A tyrosine on one helix of the target, a deoxyguanosinetriphosphate triphosphohydrolase-like protein from Enterobacterales, is the only aromatic residue at the site we are considering. Around it lie aliphatic side chains and a mixture of charged and polar groups. Our binder is a helical miniprotein of 90 residues.

The target sequence: MRYPKGSKKLLFKVIMRKRNILTYEFRGNKIIRDLYDFYNEGENYKFLPPELKFTLPQPDSCIFEISKKRAVVDYISGMMDTFAVKEWETHRLK

The starting binder: SGREFVELLAERIVERAEEFARENPDDPDAQRAAAAVIDAARRFLPGDRSSPRERRRAVRRARRALERALRSGRDVEQYLRLLGYLELLQ

Predicted starting complex, target first:
């Protein structure tokens, strides 16, 4: 039995979610900005997964930069919080 | 820049919510959630003149609609997360 009483369990989830939001307000902002800048810098878009990378036009296309930025936003917005912290640490953006 | 990320994310949220609504034409909870998400996300686009208070109110309305849709079994958890990113980075 995962939820013995609905209202008490729901209230706990809301409190825990609210606490997590506060924890991320100062650090999560930096992590997301750092990842965005990292994947857009130089040839770092090549670290994107193939399904996003293969959607990009040739690098000399006039729409390459905006297409790359959209792919990076798609990638980061699909991250879970824990995954984003791990990627941020992996690329040594501390 | 963080503003650039927010604006592009908001564009993407609108696109995804519009697609979600089109894929669920006869589902009132999906329609209400999509409309609320679109309304909230549009307030983060370039040129929008919403105040921070108006943006927070729109996001709260969208969260309530999404939570209702989630309770009825719709797969909308991504929108709660994405709206959180908009609020975090604005």
């Amino acid at each position: 039995m995962r939820y013995p009483k609905g209202s008490k369990k729901l209230l706990f989830k809301v409190i825990m979610r609210k606490r997590n939001i506060l924890t991320y307000e100062f650090r999560g902002n930096k992590i997301i900005r750092d990842l965005y800048d990292f994947y857009n810098e130089g040839e770092n878009y090549k670290f994107l997964p193939p399904e996003l990378k293969f959607t990009l036009p040739q690098p000399d296309s006039c729409i390459f930069e905006i297409s790359k930025k959209r792919a990076v936003v798609d990638y980061i917005s699909g991250m879970m919080d824990t995954f984003a912290v791990k990627e941020w640490e992996t690329h040594r953006l501390k | 820049s963080g503003r650039e990320f927010v604006e592009l994310l908001a564009e993407r949220i609108v696109e995804r919510a519009e697609e979600f609504a089109r894929e669920n034409p006869d589902d009132p909870d999906a329609q209400r959630a999509a409309a609320a998400v679109i309304d909230a996300a549009r307030r983060f686009l370039p040129g929008d003149r919403s105040s921070p208070r108006e943006r927070r109110r729109a996001v709260r309305r969208a969260r309530r609609a999404l939570e209702r849709a989630l309770r009825s079994g719709r797969d909308v958890e991504q929108y709660l997360r994405l709206l959180g990113y908009l609020e975090l980075l604005q």

Nothing here is measured at the bench: structures and outcomes alike are computed predictions.

The binder meets the target through two helices. On helix 1, Phe5 rests among the target's Ile32, Val73, Ile76 and that tyrosine, Tyr36, while Leu8 and Leu9 cover target Val73. Charged residues along the same helix pair with the target's Lys69, Arg70 and Asp74. Helix 4 lies across the target's Ser77, Ile32 and Asn29. Each variant is built from the best design so far, called the baseline, and judged against it.

We begin with valine 76 to glutamate, in the binder loop before helix 4, where the valine has no lasting contact with the target. What this mutation does, basically, is reduce predicted binding, and it is discarded. The glutamate forms a salt bridge with target Lys13, but the binder moves: its Arg81 and Leu82 leave target Ser77, and its Tyr85 leaves target Ile32. The new charge pair apparently cannot make up for displacing helix 4.

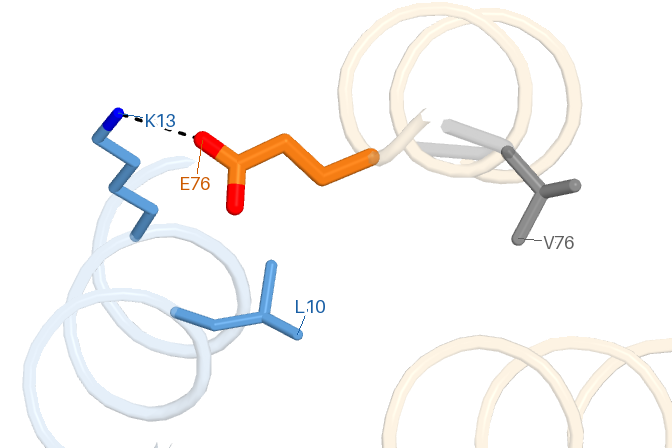
Valine 76 to glutamate near target Leu10 and Lys13, with the old binder laid onto the new pose; the old side chain is gray, the new one orange and target residues blue. In every panel, a dashed line is a polar contact in that particular model; some don't hold up in repeat predictions, and the text doesn't count them.

The next variant combines phenylalanine 5 to leucine, in the hydrophobic cluster, with glutamate 67 to arginine, on helix 3 and off the interface. Compared with the baseline, the pair produces about equivalent predicted binding and is not kept. Leu5 touches target Arg33 and Tyr36, giving up the ring's other partners, while Arg67 finds none. Binder Arg16 and Arg81 gain hydrogen bonds to target Ser77 and the Met79 backbone, respectively, which may offset the smaller side chain.

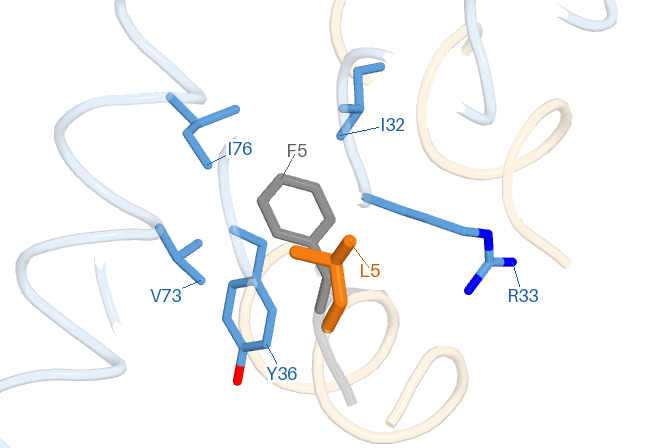
Phenylalanine 5 to leucine, with target Ile32, Arg33, Tyr36, Val73 and Ile76.

Now take leucine 8 to tyrosine, on helix 1, where the leucine lies against target Lys69 and Val73. Under this variant, interaction with the target is expected to be strongly disfavoured. No reliable bound arrangement emerges, so we cannot inspect new contacts. Plausibly, a large ring with a hydroxyl does not fit the space, and the leucine stays.

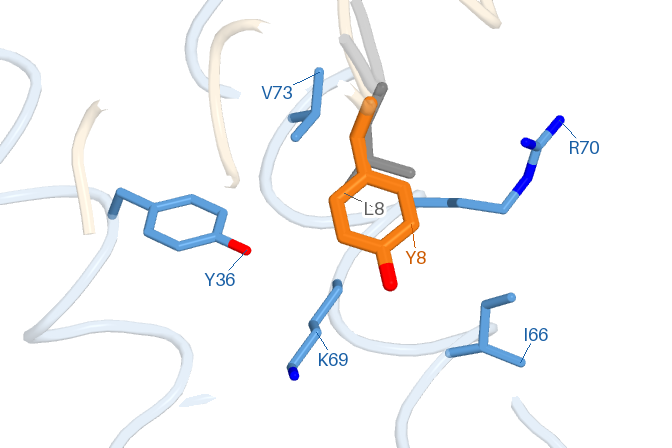
Leucine 8 to tyrosine, with target Tyr36, Ile66, Lys69, Arg70 and Val73.

Serine 1 to phenylalanine changes the binder's first residue, which only grazes target Tyr36 and Asp37. Predicted affinity is severely compromised, so serine remains. The ring settles against target Arg33, and binder Tyr85 gains a hydrogen bond to target Asp81. These gains do not explain the loss, a reminder that added contacts need not improve an interface.

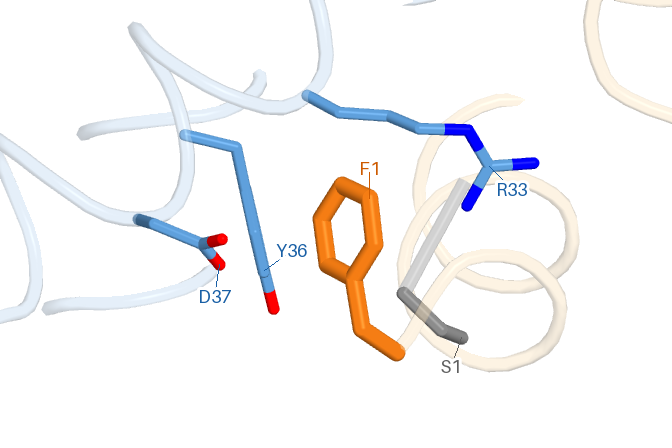
Serine 1 to phenylalanine, with target Arg33, Tyr36 and Asp37.

Consider alanine 10 to glycine, on helix 1, together with leucine 82 to threonine, on helix 4. The alanine has no regular partner on the target, whereas the leucine leans on target Ser77. Given both mutations, the binder is predicted to bind better, and this becomes the baseline. Gly10 stays off the interface, and Thr82 only brushes Ser77. A smaller, more polar neighbour may suit that serine, but neither mutation is tested alone, so neither can take the credit.

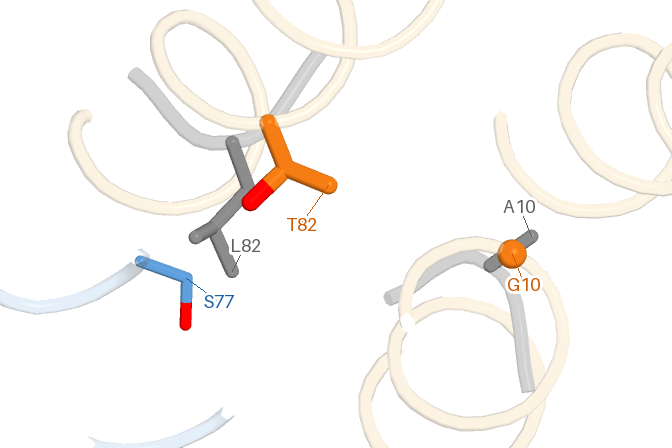
Leucine 82 to threonine and alanine 10 to glycine, with target Ser77.

Glutamine 78 to glutamate falls near the start of helix 4, at a position that does not engage the target. Its effect is to boost predicted binding, and it joins the baseline. The glutamate does not engage the target either, and binder Arg16 loses its salt bridge to target Asp74, so the contacts offer no explanation. One possibility is that it steadies the binder, since negative charge is generally favourable near the amino end of a helix.

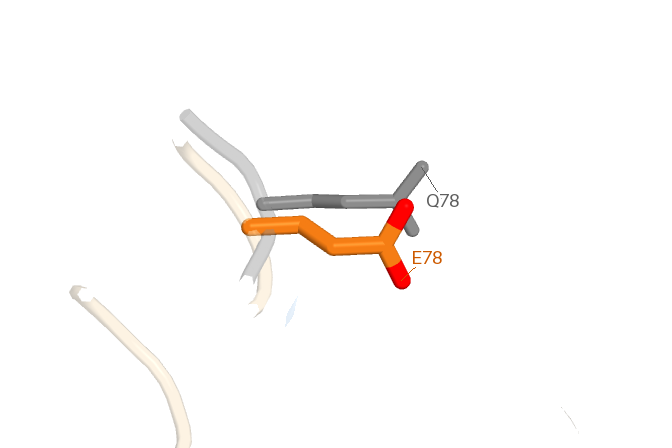
Glutamine 78 to glutamate, with no target residue near enough to draw.

Further along helix 4 comes glutamate 87 to arginine, another position without a steady partner. Compared with the baseline, this charge reversal produces much looser predicted binding and is rejected. The arginine finds no partner, yet the binder shifts, separating its Glu11 from target Arg70 and its Tyr85 from target Leu22. Charge may influence how the binder settles even without direct contact.

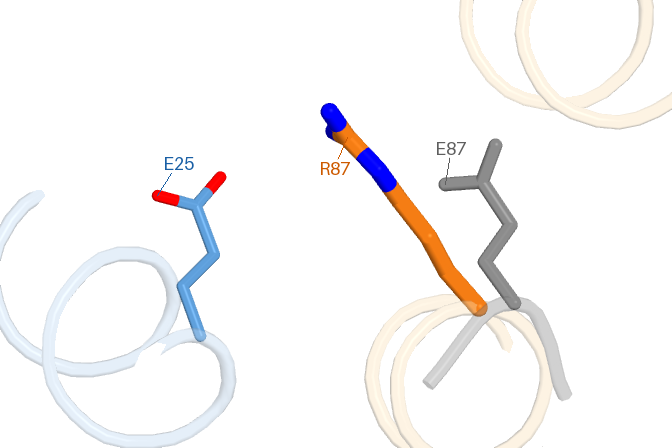
Glutamate 87 to arginine, with target Glu25.

We then pair glutamate 77 to arginine with glutamate 87 to arginine. Both sit on helix 4, and neither glutamate holds on to the target. Under this variant, the modelled interaction is heavily disfavoured, and the baseline stands. Neither arginine makes a lasting contact, although binder Tyr85 gains a hydrogen bond to the backbone of target Met79. The mutation at 87 is costly enough alone that we learn little about 77.

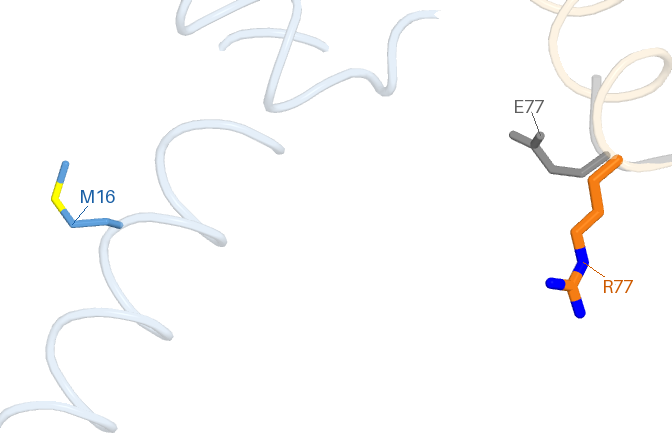
Glutamate 77 to arginine, with target Met16.

Another helix 4 combination is leucine 80 to glutamate with glutamate 87 to arginine, again replacing residues that lack stable target contacts. Computed affinity is badly compromised, and the pair is dropped. The binder adopts a different pose, in which Arg87 forms a salt bridge with target Asp81 and Glu80 has no partner. Arginine at 87 thus appears unhelpful whether or not it finds an opposite charge.

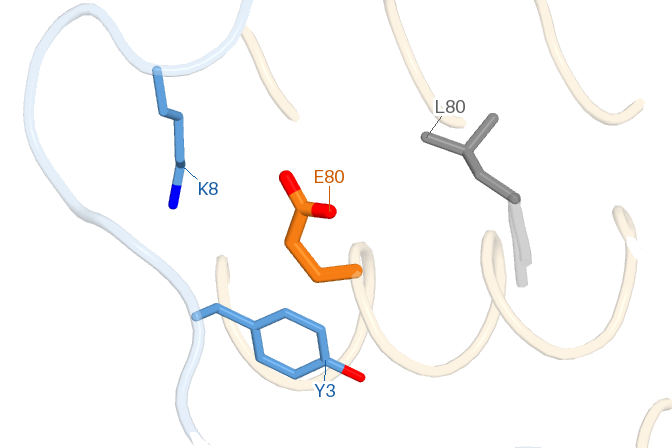
Leucine 80 to glutamate, with target Tyr3 and Lys8 and the old binder laid onto the new pose.

Next, valine 76 to glutamate accompanies glycine 84 to arginine. The loop valine has no steady contact, and the glycine, on helix 4, just skims target Thr23. If the binder is given these mutations, it is expected to bind worse, so neither is kept. Glu76 finds no partner. Arg84 hydrogen bonds to target Thr23 and the Met79 backbone and pairs with target Asp81, but also presses against the like-charged target Arg19. The binder shifts and gains some contacts elsewhere, while its Arg81 loses target Ser77 and its Tyr85 loses target Leu22 and Ile32. The new contacts seem a poor exchange for the old.

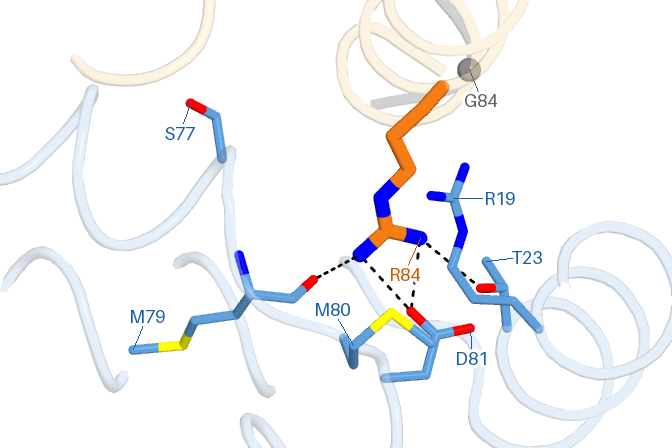
Glycine 84 to arginine, with target Arg19, Thr23, Ser77, Met79, Met80 and Asp81 and the old binder laid onto the new pose.

Valine 76 to glutamate and glutamate 77 to arginine alter neighbours where the loop enters helix 4, neither in regular contact with the target. What they do is sharply reduce predicted binding, and both are discarded. The binder cannot be placed with confidence, so any disturbance of this junction remains a conjecture.

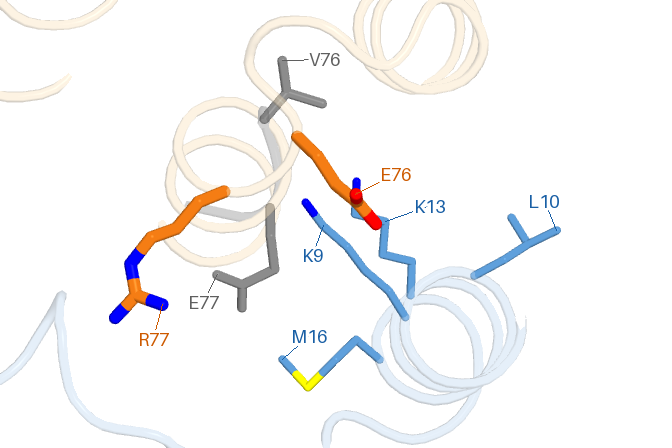
Valine 76 to glutamate and glutamate 77 to arginine, laid onto the earlier design's pose, with target Lys9, Leu10, Lys13 and Met16.

Now leucine 80 to glutamate is made alone, replacing a helix 4 side chain with no consistent target partner. Relative to the baseline, it produces looser predicted binding and is set aside. Glu80 touches target Met16, and binder Glu15 gains a salt bridge to target Arg70. Those contacts do not account for the decline; perhaps the leucine supports the binder's own fold.

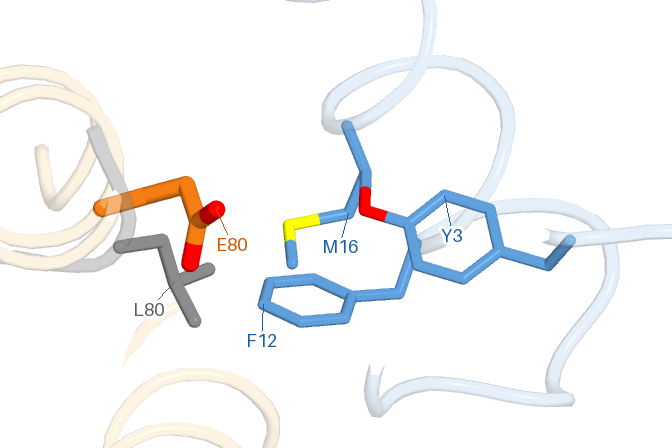
Leucine 80 to glutamate, with target Tyr3, Phe12 and Met16.

Valine 76 to glutamate is also made alone on the present baseline, where the valine still lacks a lasting contact. Under this variant, interaction is predicted to be greatly disfavoured, and valine stays. There is no dependable pose to examine. The penalty is larger than in the starting design, suggesting that the cost of a mutation depends on the surrounding sequence.

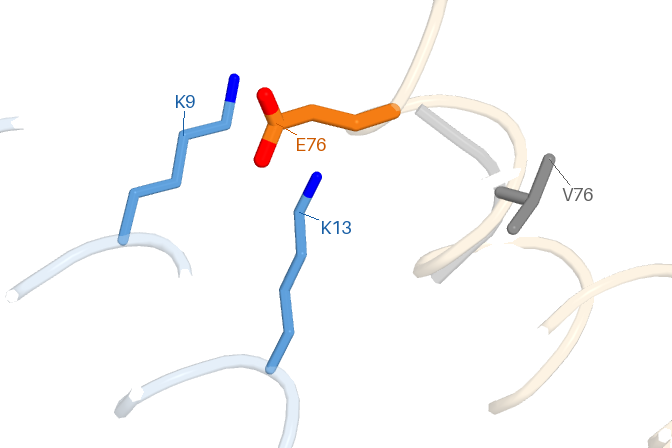
Valine 76 to glutamate, laid onto the earlier design's pose, with target Lys9 and Lys13.

Take glutamate 18 to arginine, on helix 1, with glutamate 77 to arginine, on helix 4. Neither glutamate has a fixed partner on the target. Predicted affinity is compromised, and the baseline is unchanged. Arg18 remains unengaged, while Arg77 approaches target Lys13. The binder shifts, and its Tyr85 trades contact with target Leu22 for a hydrogen bond to the Met79 backbone. Repulsion from the lysine may contribute, but this variant cannot separate the two mutations.

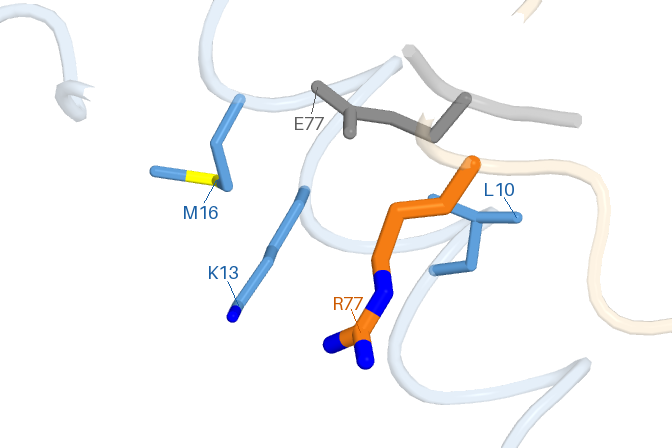
Glutamate 77 to arginine, with target Leu10, Lys13 and Met16.

Valine 76 to glutamate with glutamate 87 to arginine changes two uncontacted positions near opposite ends of helix 4. Given this pair, the binder is predicted to bind far worse, and neither is retained. Neither new side chain engages the target. In the shifted pose, binder Arg81 loses its bond to target Ser77, Tyr85 leaves target Leu22 and Ile32, and binder Arg12 nears the like-charged target Arg70. New contacts from binder Glu15 to that arginine and from Leu88 to that serine apparently do not compensate.

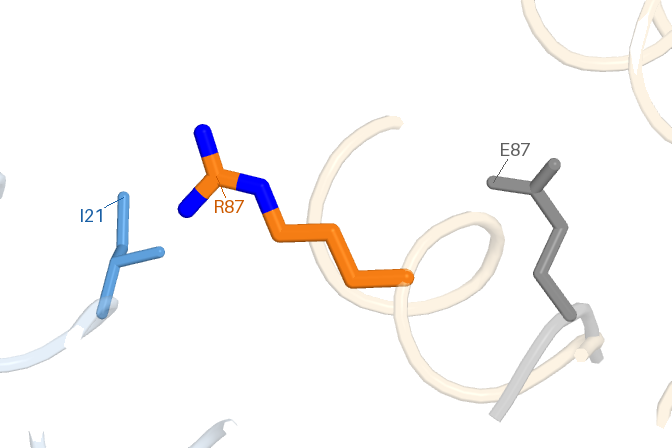
Glutamate 87 to arginine, with target Ile21 and the old binder laid onto the new pose.

Glutamate 18 to arginine now appears by itself, at its helix 1 position outside the interface. In essence, it reduces predicted binding, so glutamate stays. The arginine makes no persistent contact, leaving the result unexplained. It does show that the earlier loss from mutating 18 and 77 together need not come from 77.

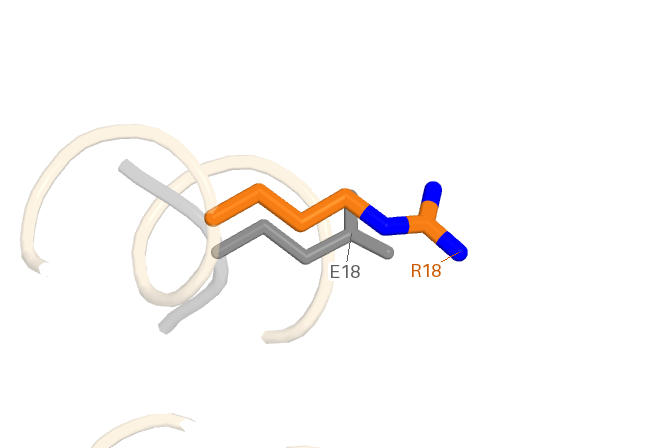
Glutamate 18 to arginine, with no target residue near enough to draw.

Leucine 9 to phenylalanine with glutamate 11 to leucine changes two helix 1 residues. Leu9 rests on target Val73, and Glu11 pairs with target Arg70. Compared with the baseline, this variant produces much looser modelled binding, and both original residues stay. No trustworthy pose results. Crowding at the valine or loss of the salt bridge could be responsible, and we cannot tell which.

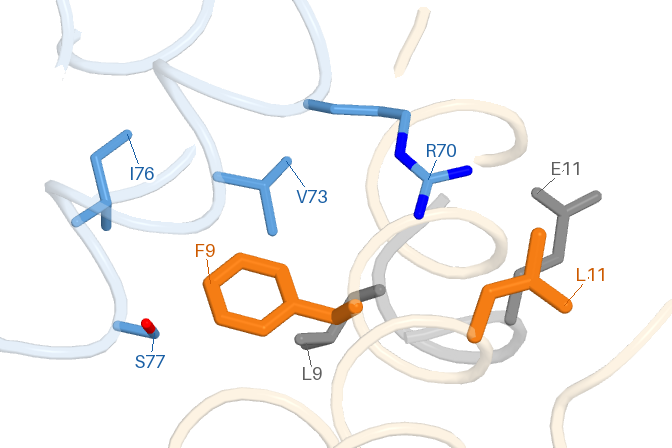
Leucine 9 to phenylalanine and glutamate 11 to leucine, with target Arg70, Val73, Ile76 and Ser77.

Aspartate 48 to serine alters a binder loop residue that does not engage the target. Under this variant, interaction is predicted to be disfavoured, and the mutation is not adopted. The serine is equally unengaged, so the contacts give no reason, though the aspartate might help shape its loop.

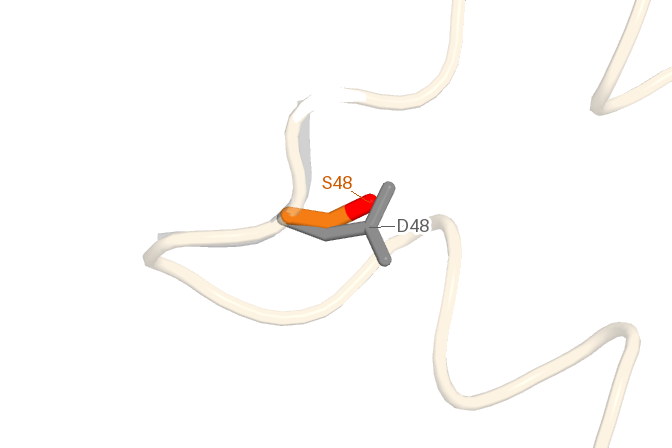
Aspartate 48 to serine, with the old binder laid onto the new pose and no target residue near enough to draw.

The best design carries alanine 10 to glycine, glutamine 78 to glutamate and leucine 82 to threonine. It is predicted to bind far better than the start, with a confidently modelled interface.

Its sequence: SGREFVELLGERIVERAEEFARENPDDPDAQRAAAAVIDAARRFLPGDRSSPRERRRAVRRARRALERALRSGRDVEEYLRTLGYLELLQ

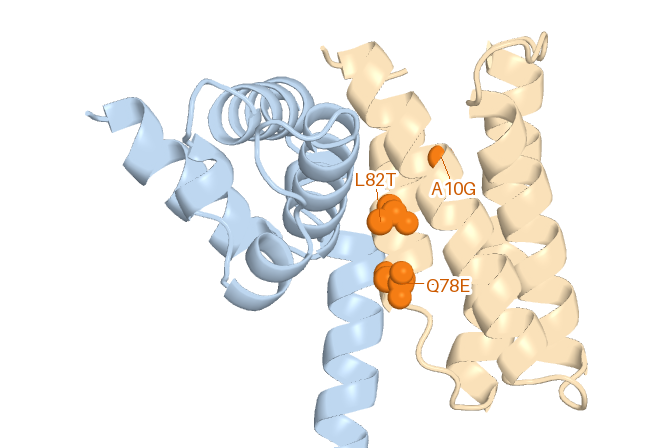
The final complex, with the target pale blue, the binder pale orange and side chains that differ from the start as orange spheres.

What, then, do the predictions favour against this target? On binder helix 1, they favour hydrophobic side chains at 5, 8 and 9 over the target's Ile32, Tyr36, Val73 and Ile76. Leucine appears tolerable at 5, whereas tyrosine at 8 is very costly. Complementary charges border this patch, with binder Glu4, Glu11 and Arg12 meeting target Lys69, Arg70 and Asp74, respectively.

On helix 4, the favoured arrangement has Arg81 bonded to the backbone of target Ser77, Tyr85 against target Leu22, Thr23, Ile32 and Ser77, and Leu88 and Leu89 beside target Asn29. The predictions also prefer glutamate at binder position 78, and threonine at 82 together with glycine at 10. They disfavour phenylalanine at 1, serine at 48, glutamate at 76 or 80, and arginine at 18 or 87. New salt bridges at the edge of the site bring no predicted gain when the binder moves out of its established pose.